Scientist: How does a binder grip a surface where clustered aspartates lie beside greasy side chains, mostly on loops? That is the problem at this site on a DUF4314 domain-containing protein.

The target is: MHFPSREQIAVLQRQYPRGTKVELLGMDDPQAPPTGTMGEVMGVDDAGQILVRWETGSSLSLIPGVDSFRIAEKGGQS

The starting minibinder, of 70 residues, is: GEETRRLNYRGVLLVMRAVRLPEGKYRLTVRADRAAAERAGLDAQRIDRAARHEFRDYDPDRLPIIVEIR

In silico complex, binder last:
């Protein structure tokens, strides 16, 4: 039973702030968007998953360390 | 009330129950066979994601998820 701690979720929230643009590189899920689909990070949930609004309309989240993706454009303007 | 949904996720049967709580909230319980989940390489996070996605028609702020692997 290894969901991330509150501290670990806070780290993920700093790494993937809302507005971050991501590109899907691979996801082993029957409902995954196509590889190369762009998405925008909406937040990190209480299970440590990255909430994404994909350009396809999907809301399937990313699991760090499991799914393959890259940051295309960093969110959280300074 | 309550609602039950079943999903064959990567060959593992996920039995999901959404139970109504006070103040218009729900609790989602997901049950899966431990041995089958281990053989399929499914961890709790992947199961949690699949269940949240199956219940995406619910308001996510009102649907906290409790994953049980049996």
């Amino acid at each position: 039973m290894h969901f991330p701690s509150r501290e670990q979720i806070a780290v993920l929230q700093r790494q993937y702030p809302r507005g971050t643009k991501v590109e899907l590189l691979g996801m082993d899920d029957p409902q995954a968007p196509p590889t190369g689909t762009m998405g925008e990070v909406m937040g990190v949930d209480d299970a440590g998953q990255i909430l994404v609004r994909w350009e396809t309309g999907s809301s399937l989240s990313l699991i760090p360390g499991v799914d393959s993706f890259r940051i295309a454009e960093k969110g959280g303007q300074s | 009330g309550e609602e039950t949904r079943r999903l064959n996720y990567r060959g593992v049967l996920l039995v999901m129950r959404a139970v109504r709580l006070p103040e218009g909230k729900y609790r989602l319980t997901v049950r899966a066979d431990r041995a089958a989940a281990e053989r399929a390489g499914l961890d709790a996070q992947r199961i949690d994601r699949a269940a949240r996605h199956e219940f995406r028609d619910y308001d996510p702020d009102r649907l906290p998820i409790i994953v049980e692997i049996r």

Colleague: Every structure and outcome here is a computed prediction, with no experimental check. The binder starts out leaning mainly on its second helix. There Arg49 forms salt bridges with target Asp29 and Asp67 and lies against target Met27, Leu60 and Ile63, while Arg52 pairs with target Asp45 and Asp46. Mutations are always in the binder, and each variant is compared with its parent, the best design so far.

Scientist: What happens with Ala44 to Glu, Arg46 to Lys and Arg52 to Asp?

Colleague: That variant comes out behind in the prediction, with no dependable placement on the target. All three mutations lie in the second helix. Asp52 puts an acid where arginine pairs with two target aspartates, so repulsion is plausible, though the other mutations may contribute.

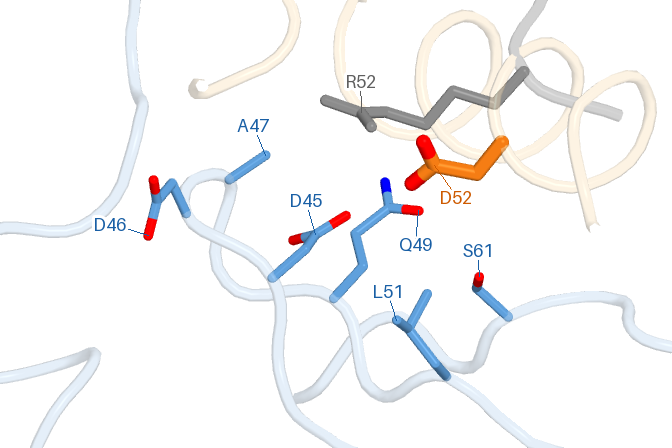
Arg52 to Asp near target Asp45 and Asp46, with the old side chain gray, the new one orange and target residues blue. Each close-up shows one of several predicted models, with close polar atoms joined by dashes; a bond that most other predictions lack is treated as absent in the text.

Scientist: And Gln45 to Leu with His53 to Arg?

Colleague: The pair is predicted to destabilize the complex, leaving its geometry uncertain. In the parent, Gln45 rests against target Phe3 and Ile63, and His53 hydrogen-bonds to target Gln31. Either replacement could disturb the helix's fit.

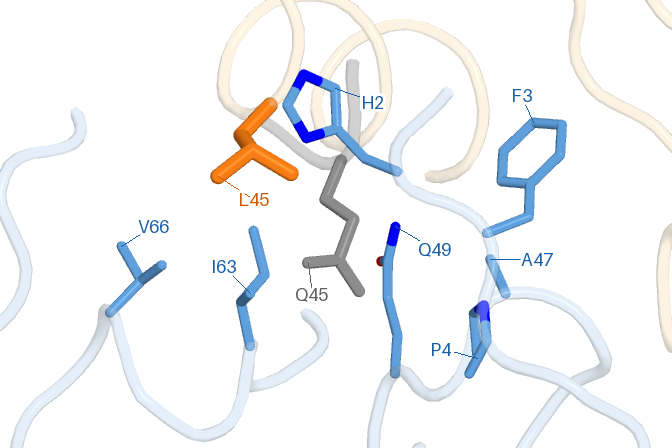
Gln45 to Leu near target Phe3, Gln49 and Ile63.

Scientist: What about Arg10 to Lys and Asp43 to Lys, both in loops?

Colleague: The prediction is about level, so the parent stays. Lys10 keeps the salt bridge to target Asp28 and touches target Pro30, suggesting that either positive side chain can serve. Position 43 makes no lasting contact before or after. Binder Arg46 also engages target Asp28, without a net gain.

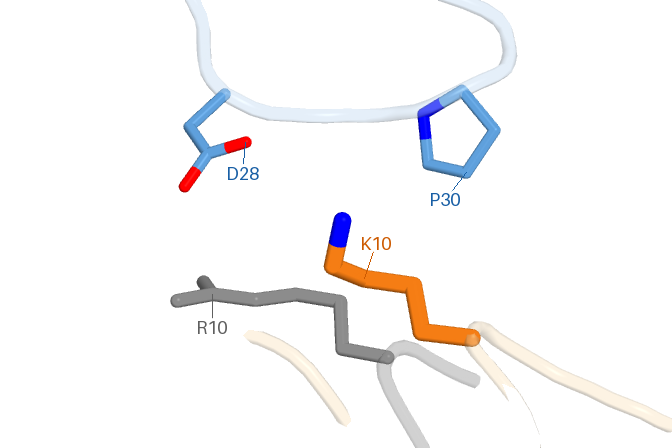
Arg10 to Lys beside target Asp28 and Pro30.

Scientist: How do Tyr9 to Arg and Ala44 to Glu fare?

Colleague: They roughly tie with the parent and are not kept. On the first strand, Arg9 exchanges tyrosine's contacts with target Asp29 and Pro30 for a hydrogen bond to target Gln31. Glu44 only grazes target His2 and Phe3, so alanine's packing against that phenylalanine seems dispensable here.

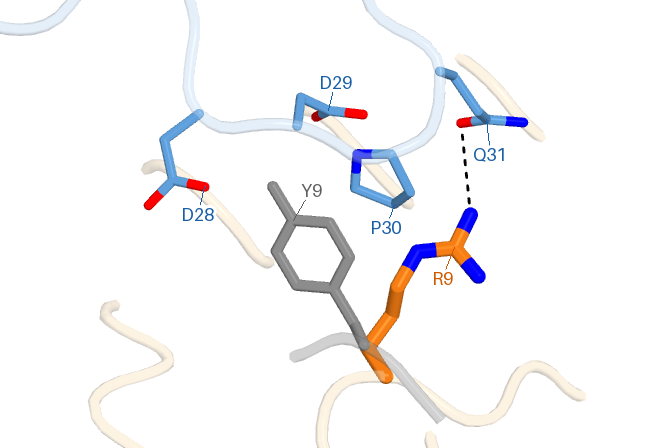
Tyr9 to Arg with target Asp29, Pro30 and Gln31.

Scientist: Take Gln45 to Phe, Asp48 to Arg and His53 to Glu.

Colleague: Again the prediction is essentially unchanged, and the parent stands. Phe45 lies against target Met1 and Phe3, and Glu53 hydrogen-bonds along target Ser58 to Leu60. Arg48 pairs with target Asp45 and Asp46, but binder Arg52 loses its bridge to the latter, so the arginines may be competing.

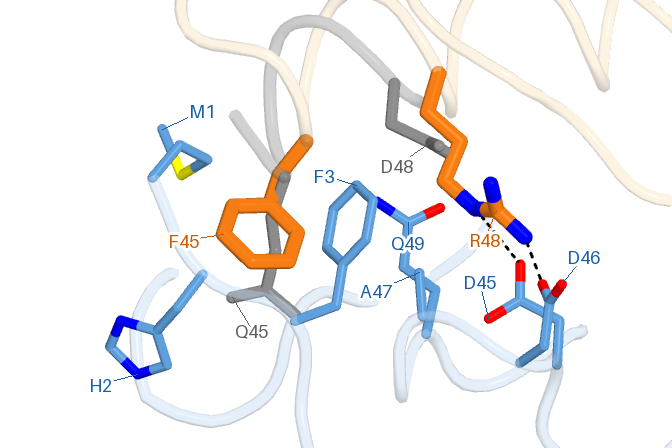
Gln45 to Phe and Asp48 to Arg near target Met1, Phe3, Asp45 and Asp46.

Scientist: What of Gly1 to Glu, Arg10 to Lys and Arg52 to Tyr?

Colleague: This one falls far behind in the prediction and cannot be placed reliably. Gly1 has no stable target contact, and Lys10 is tolerated in an earlier variant. Suspicion therefore falls on Tyr52, which cannot replace arginine's salt bridges to target Asp45 and Asp46.

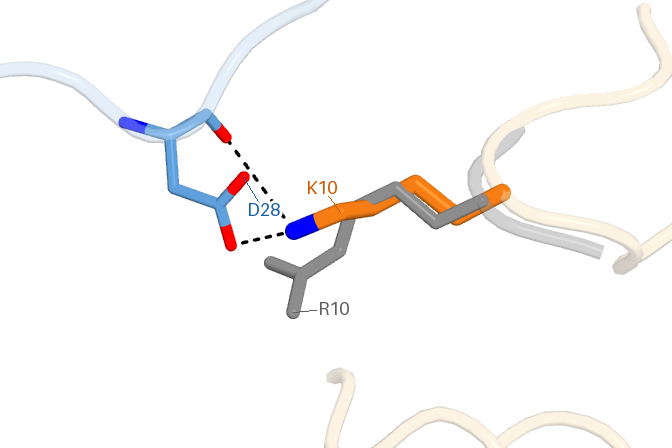
Arg10 to Lys next to target Asp28.

Scientist: And Tyr9 to Lys, Asp43 to Ile and Arg49 to Lys?

Colleague: Together they are predicted to destabilize the complex, and no clear binding mode emerges. Besides bridging two aspartates, Arg49 hydrogen-bonds to the backbone of target Ser61. Lysine keeps the charge but may not reach as many partners as the broad guanidinium group. Losing Tyr9 could also matter.

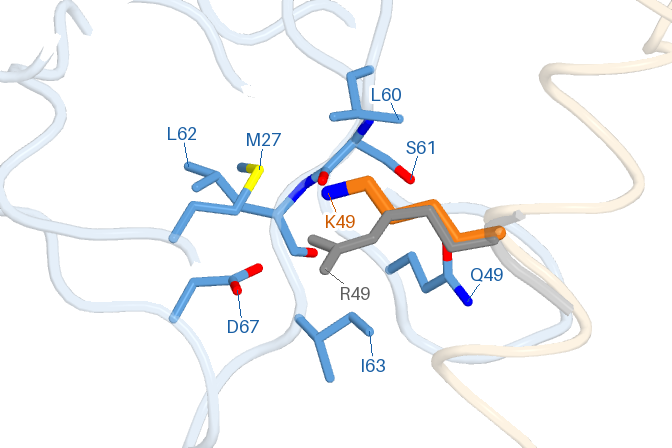
Arg49 to Lys, overlaid on the parent's pose, near target Met27, Ser61 and Asp67.

Scientist: What do Arg10 to Met and Glu23 to Gly do?

Colleague: They put the variant behind in the prediction, with its placement in doubt. Methionine cannot form the salt bridge to target Asp28. Glu23 has no regular partner on the target, although glycine might loosen its loop.

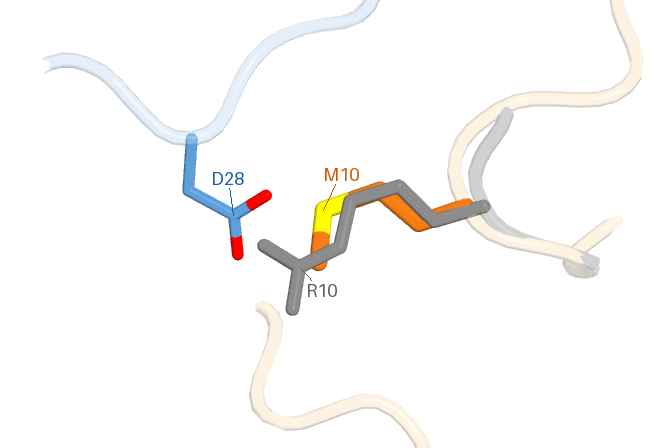
Arg10 to Met, overlaid on the parent's pose, beside target Asp28.

Scientist: How about Tyr9 to Arg, Gln45 to Pro and Asp48 to His?

Colleague: This variant comes out ahead in the prediction and becomes the parent. Arg9 forms a salt bridge with target Asp29. Pro45, near the helix's start where proline is easily accommodated, keeps the backbone hydrogen bond to target Gln49. His48 replaces a like-charge encounter with target Asp45 by a hydrogen bond, and nestles against target Met1, Ala47 and Gln49. Relieving that repulsion may help, but no mutation is isolated.

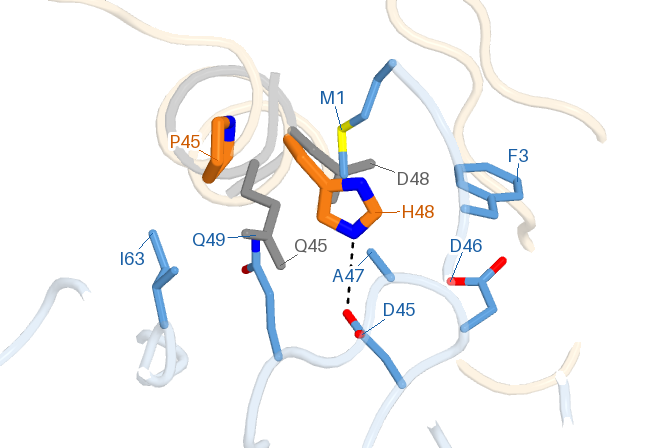
Gln45 to Pro and Asp48 to His among target Met1, Asp45, Gln49 and Ile63.

Scientist: From that parent, what about Arg49 to Leu and Val67 to Ile?

Colleague: They are predicted to destabilize the complex greatly, leaving no trustworthy arrangement. Leucine is greasy like arginine's stem but offers nothing to target Asp29 or Asp67. That probably outweighs enlarging Val67, which touches target Met1 from the binder's fourth strand.

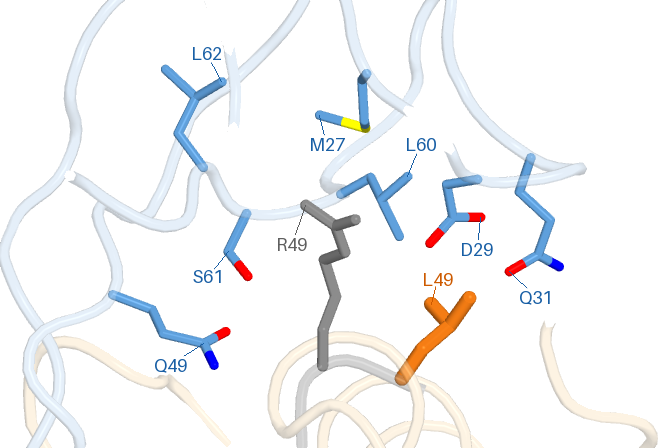
Arg49 to Leu, overlaid on the parent's pose, near target Met27, Asp29 and Leu60.

Scientist: And Arg46 to Glu, His53 to Ser and Leu63 to Ser?

Colleague: The variant lands far behind in the prediction, its docking unresolved. Arg46 only brushes target Asp28, but glutamate there could be repelled. Ser53 is probably too small to match histidine's packing against target Gln31 and Leu60. Binder Leu63 has no consistent target contact, so any effect there may be on the fold.

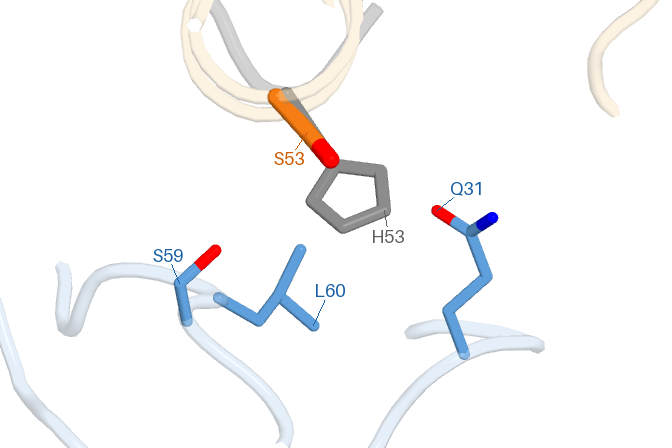
His53 to Ser, overlaid on the parent's pose, with target Gln31, Ser59 and Leu60.

Scientist: What comes of Pro45 to Asn with Arg46 to Asp?

Colleague: A large destabilization is predicted, with no convincing fit. The proline that rests on target Ile63 is gone, and position 46 again turns acidic. The nearby target Asp28 may make charge matter even where direct contact is light.

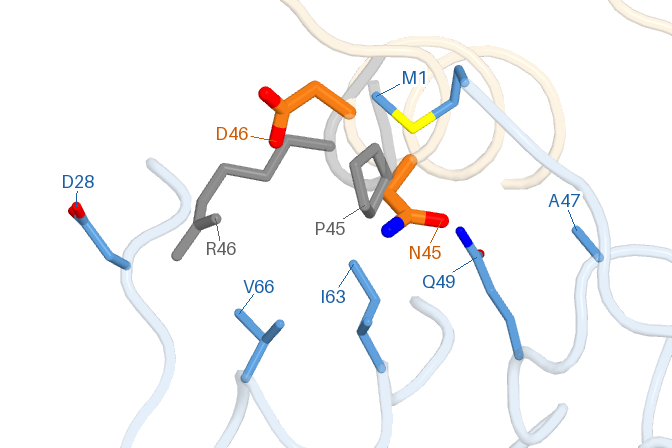
Pro45 to Asn and Arg46 to Asp near target Asp28, Gln49 and Ile63.

Scientist: Consider Ala44 to Phe and His53 to Ser.

Colleague: That pair comes out behind in the prediction. Phe44 meets target Phe3, whereas alanine touches target Met1. Ser53 hydrogen-bonds to target Gln31 but gives up the packing on target Leu60, and binder His48 slips off target Gln49. The lost packing may outweigh the new aromatic contact.

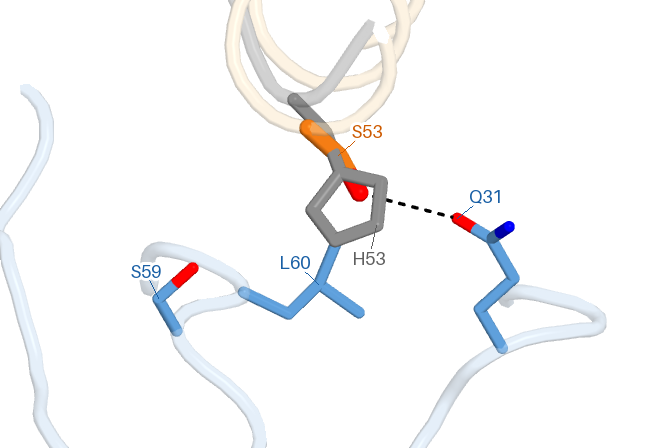
His53 to Ser beside target Gln31 and Leu60.

Scientist: What about Arg9 to Leu, Arg46 to Leu and His48 to Lys?

Colleague: The prediction puts it far behind and cannot say where it sits. Leu9 cannot pair with target Asp29, and Leu46 removes another positive charge. Lys48 adds one, but may not reproduce histidine's fit against target Met1, Ala47 and Gln49.

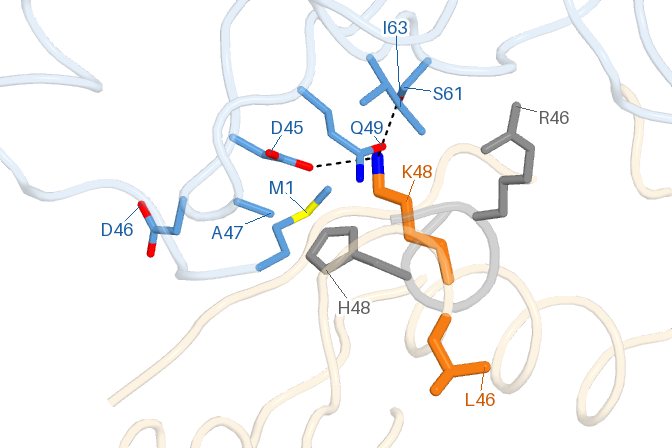
His48 to Lys and Arg46 to Leu near target Met1, Asp45, Gln49 and Ile63.

Scientist: And His53 to Glu with Pro64 to Arg?

Colleague: These are predicted to stabilize the complex greatly, and both carry forward. Glu53 hydrogen-bonds to target Ser59 and the backbone of target Leu60. On the fourth strand, where proline has no lasting contact, Arg64 lies against target Phe3 and pairs with target Asp46. Elsewhere, binder Arg46 gains a hydrogen bond to the backbone of target Asp28, and binder Pro60 meets target Leu51. Glu53 also appears in an earlier, level variant, so the gain may depend on Arg64 or on the combination.

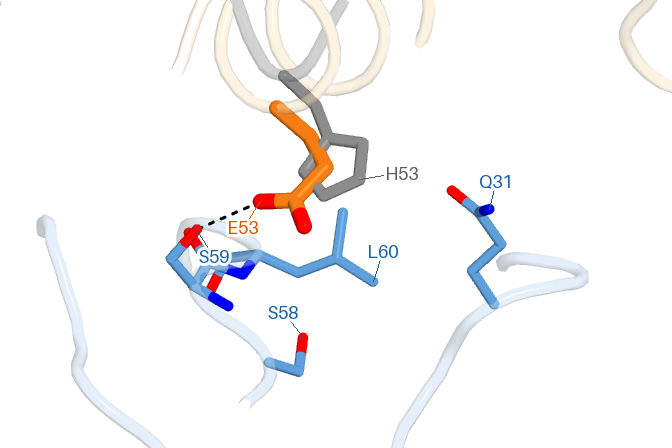
His53 to Glu with target Ser58, Ser59 and Leu60.

Scientist: What happens with Glu53 to Tyr, Arg56 to Tyr and Arg64 to Tyr?

Colleague: The variant drops far behind its new parent in the prediction, without a well-defined orientation. Tyrosine cannot mimic the carboxylate of Glu53 or the charge of Arg64. Those losses likely matter more than that of Arg56, a loop residue that just skims target Ser59.

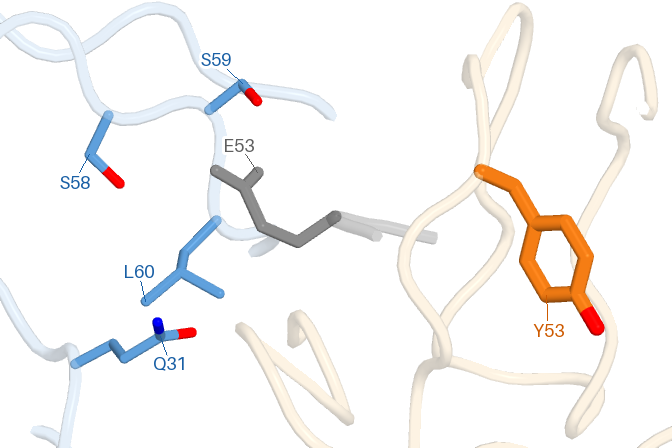
Glu53 to Tyr, overlaid on the parent's pose, near target Ser59 and Leu60.

Scientist: How do Arg9 to Tyr, Ala44 to Met and Arg46 to Lys fare?

Colleague: They are predicted to destabilize the complex severely, and the new contacts are unclear. In this parent, Arg9 hydrogen-bonds to target Gln31, Ala44 touches target Met1, and Arg46 holds both backbone and side chain of target Asp28. Lysine may not manage that double grip, and methionine may crowd its neighbors.

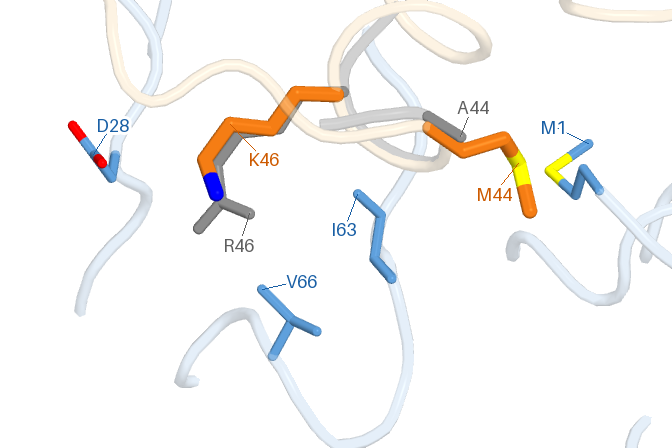
Ala44 to Met and Arg46 to Lys, overlaid on the parent's pose, near target Met1 and Asp28.

Scientist: Take Arg49 to His, Pro60 to Val and Ile66 to Tyr.

Colleague: It comes out far behind in the prediction and docks differently. His49 holds none of arginine's contacts. Val60 sits by target His2, Phe3 and Ala47 instead of target Leu51, while Tyr66 lies along target Ser58 to Leu60. Losing the Arg49 anchor may allow this rearrangement.

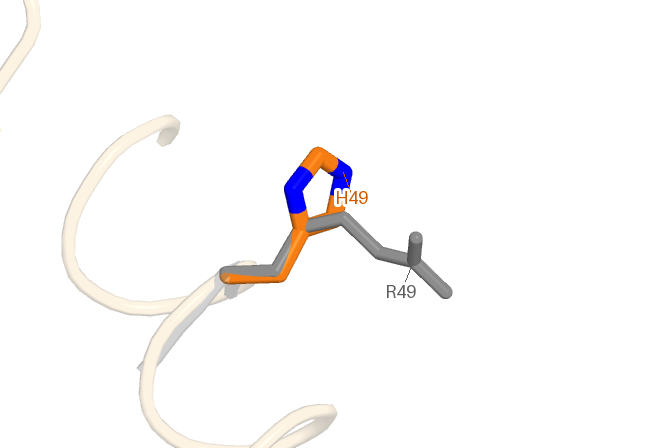
Arg49 to His, with the parent binder overlaid on the variant's pose.

Scientist: And Arg46 to Lys, His48 to Arg and Arg56 to Lys?

Colleague: The predicted destabilization is large, and the binder shifts. None of the new side chains keeps hold of the target, so the contacts of Arg46 and His48 vanish, and binder Arg10, Arg49 and Arg52 each lose an interaction. No positive charge is removed, which suggests that shape and hydrogen-bond geometry matter too.

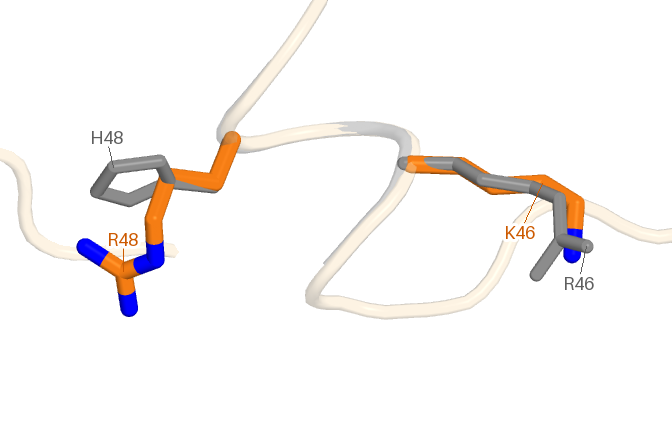
His48 to Arg and Arg46 to Lys, with the parent binder overlaid on the variant's pose.

Scientist: Which design is best overall?

Colleague: The one carrying Tyr9 to Arg, Gln45 to Pro, Asp48 to His, His53 to Glu and Pro64 to Arg. It comes out far ahead of the start in the prediction, with a confidently modelled interface.

Its sequence is: GEETRRLNRRGVLLVMRAVRLPEGKYRLTVRADRAAAERAGLDAPRIHRAAREEFRDYDPDRLRIIVEIR

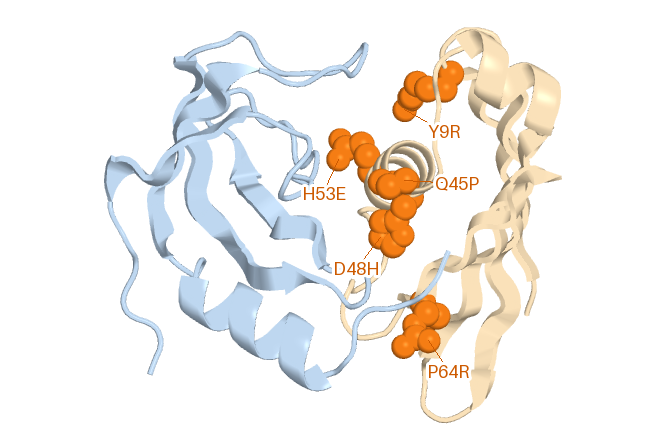
The final complex, with the target pale blue, the binder pale orange and side chains that differ from the start as orange spheres.

Scientist: So what does this target want from a binder?

Colleague: The predictions favor a helix presenting arginines to the target's acids: Arg49 to target Asp29 and Asp67, Arg52 to target Asp45 and Asp46, and Arg46 to target Asp28, supported by a positive residue at binder position 10. They also favor compact Ala44 and Pro45, His48 beside target Asp45, and Glu53 accepting hydrogen bonds from target Ser59 and Leu60. From the strands, Arg9 reaches target Gln31, and Arg64 spans target Phe3 and Asp46.

Because the mutations come in groups, these individual roles are inferences. Still, every variant replacing Arg46, Arg49 or Arg52 falls behind. The predictions argue against acidic or uncharged replacements there, and against assuming that lysine can stand in for arginine at 46 or 49.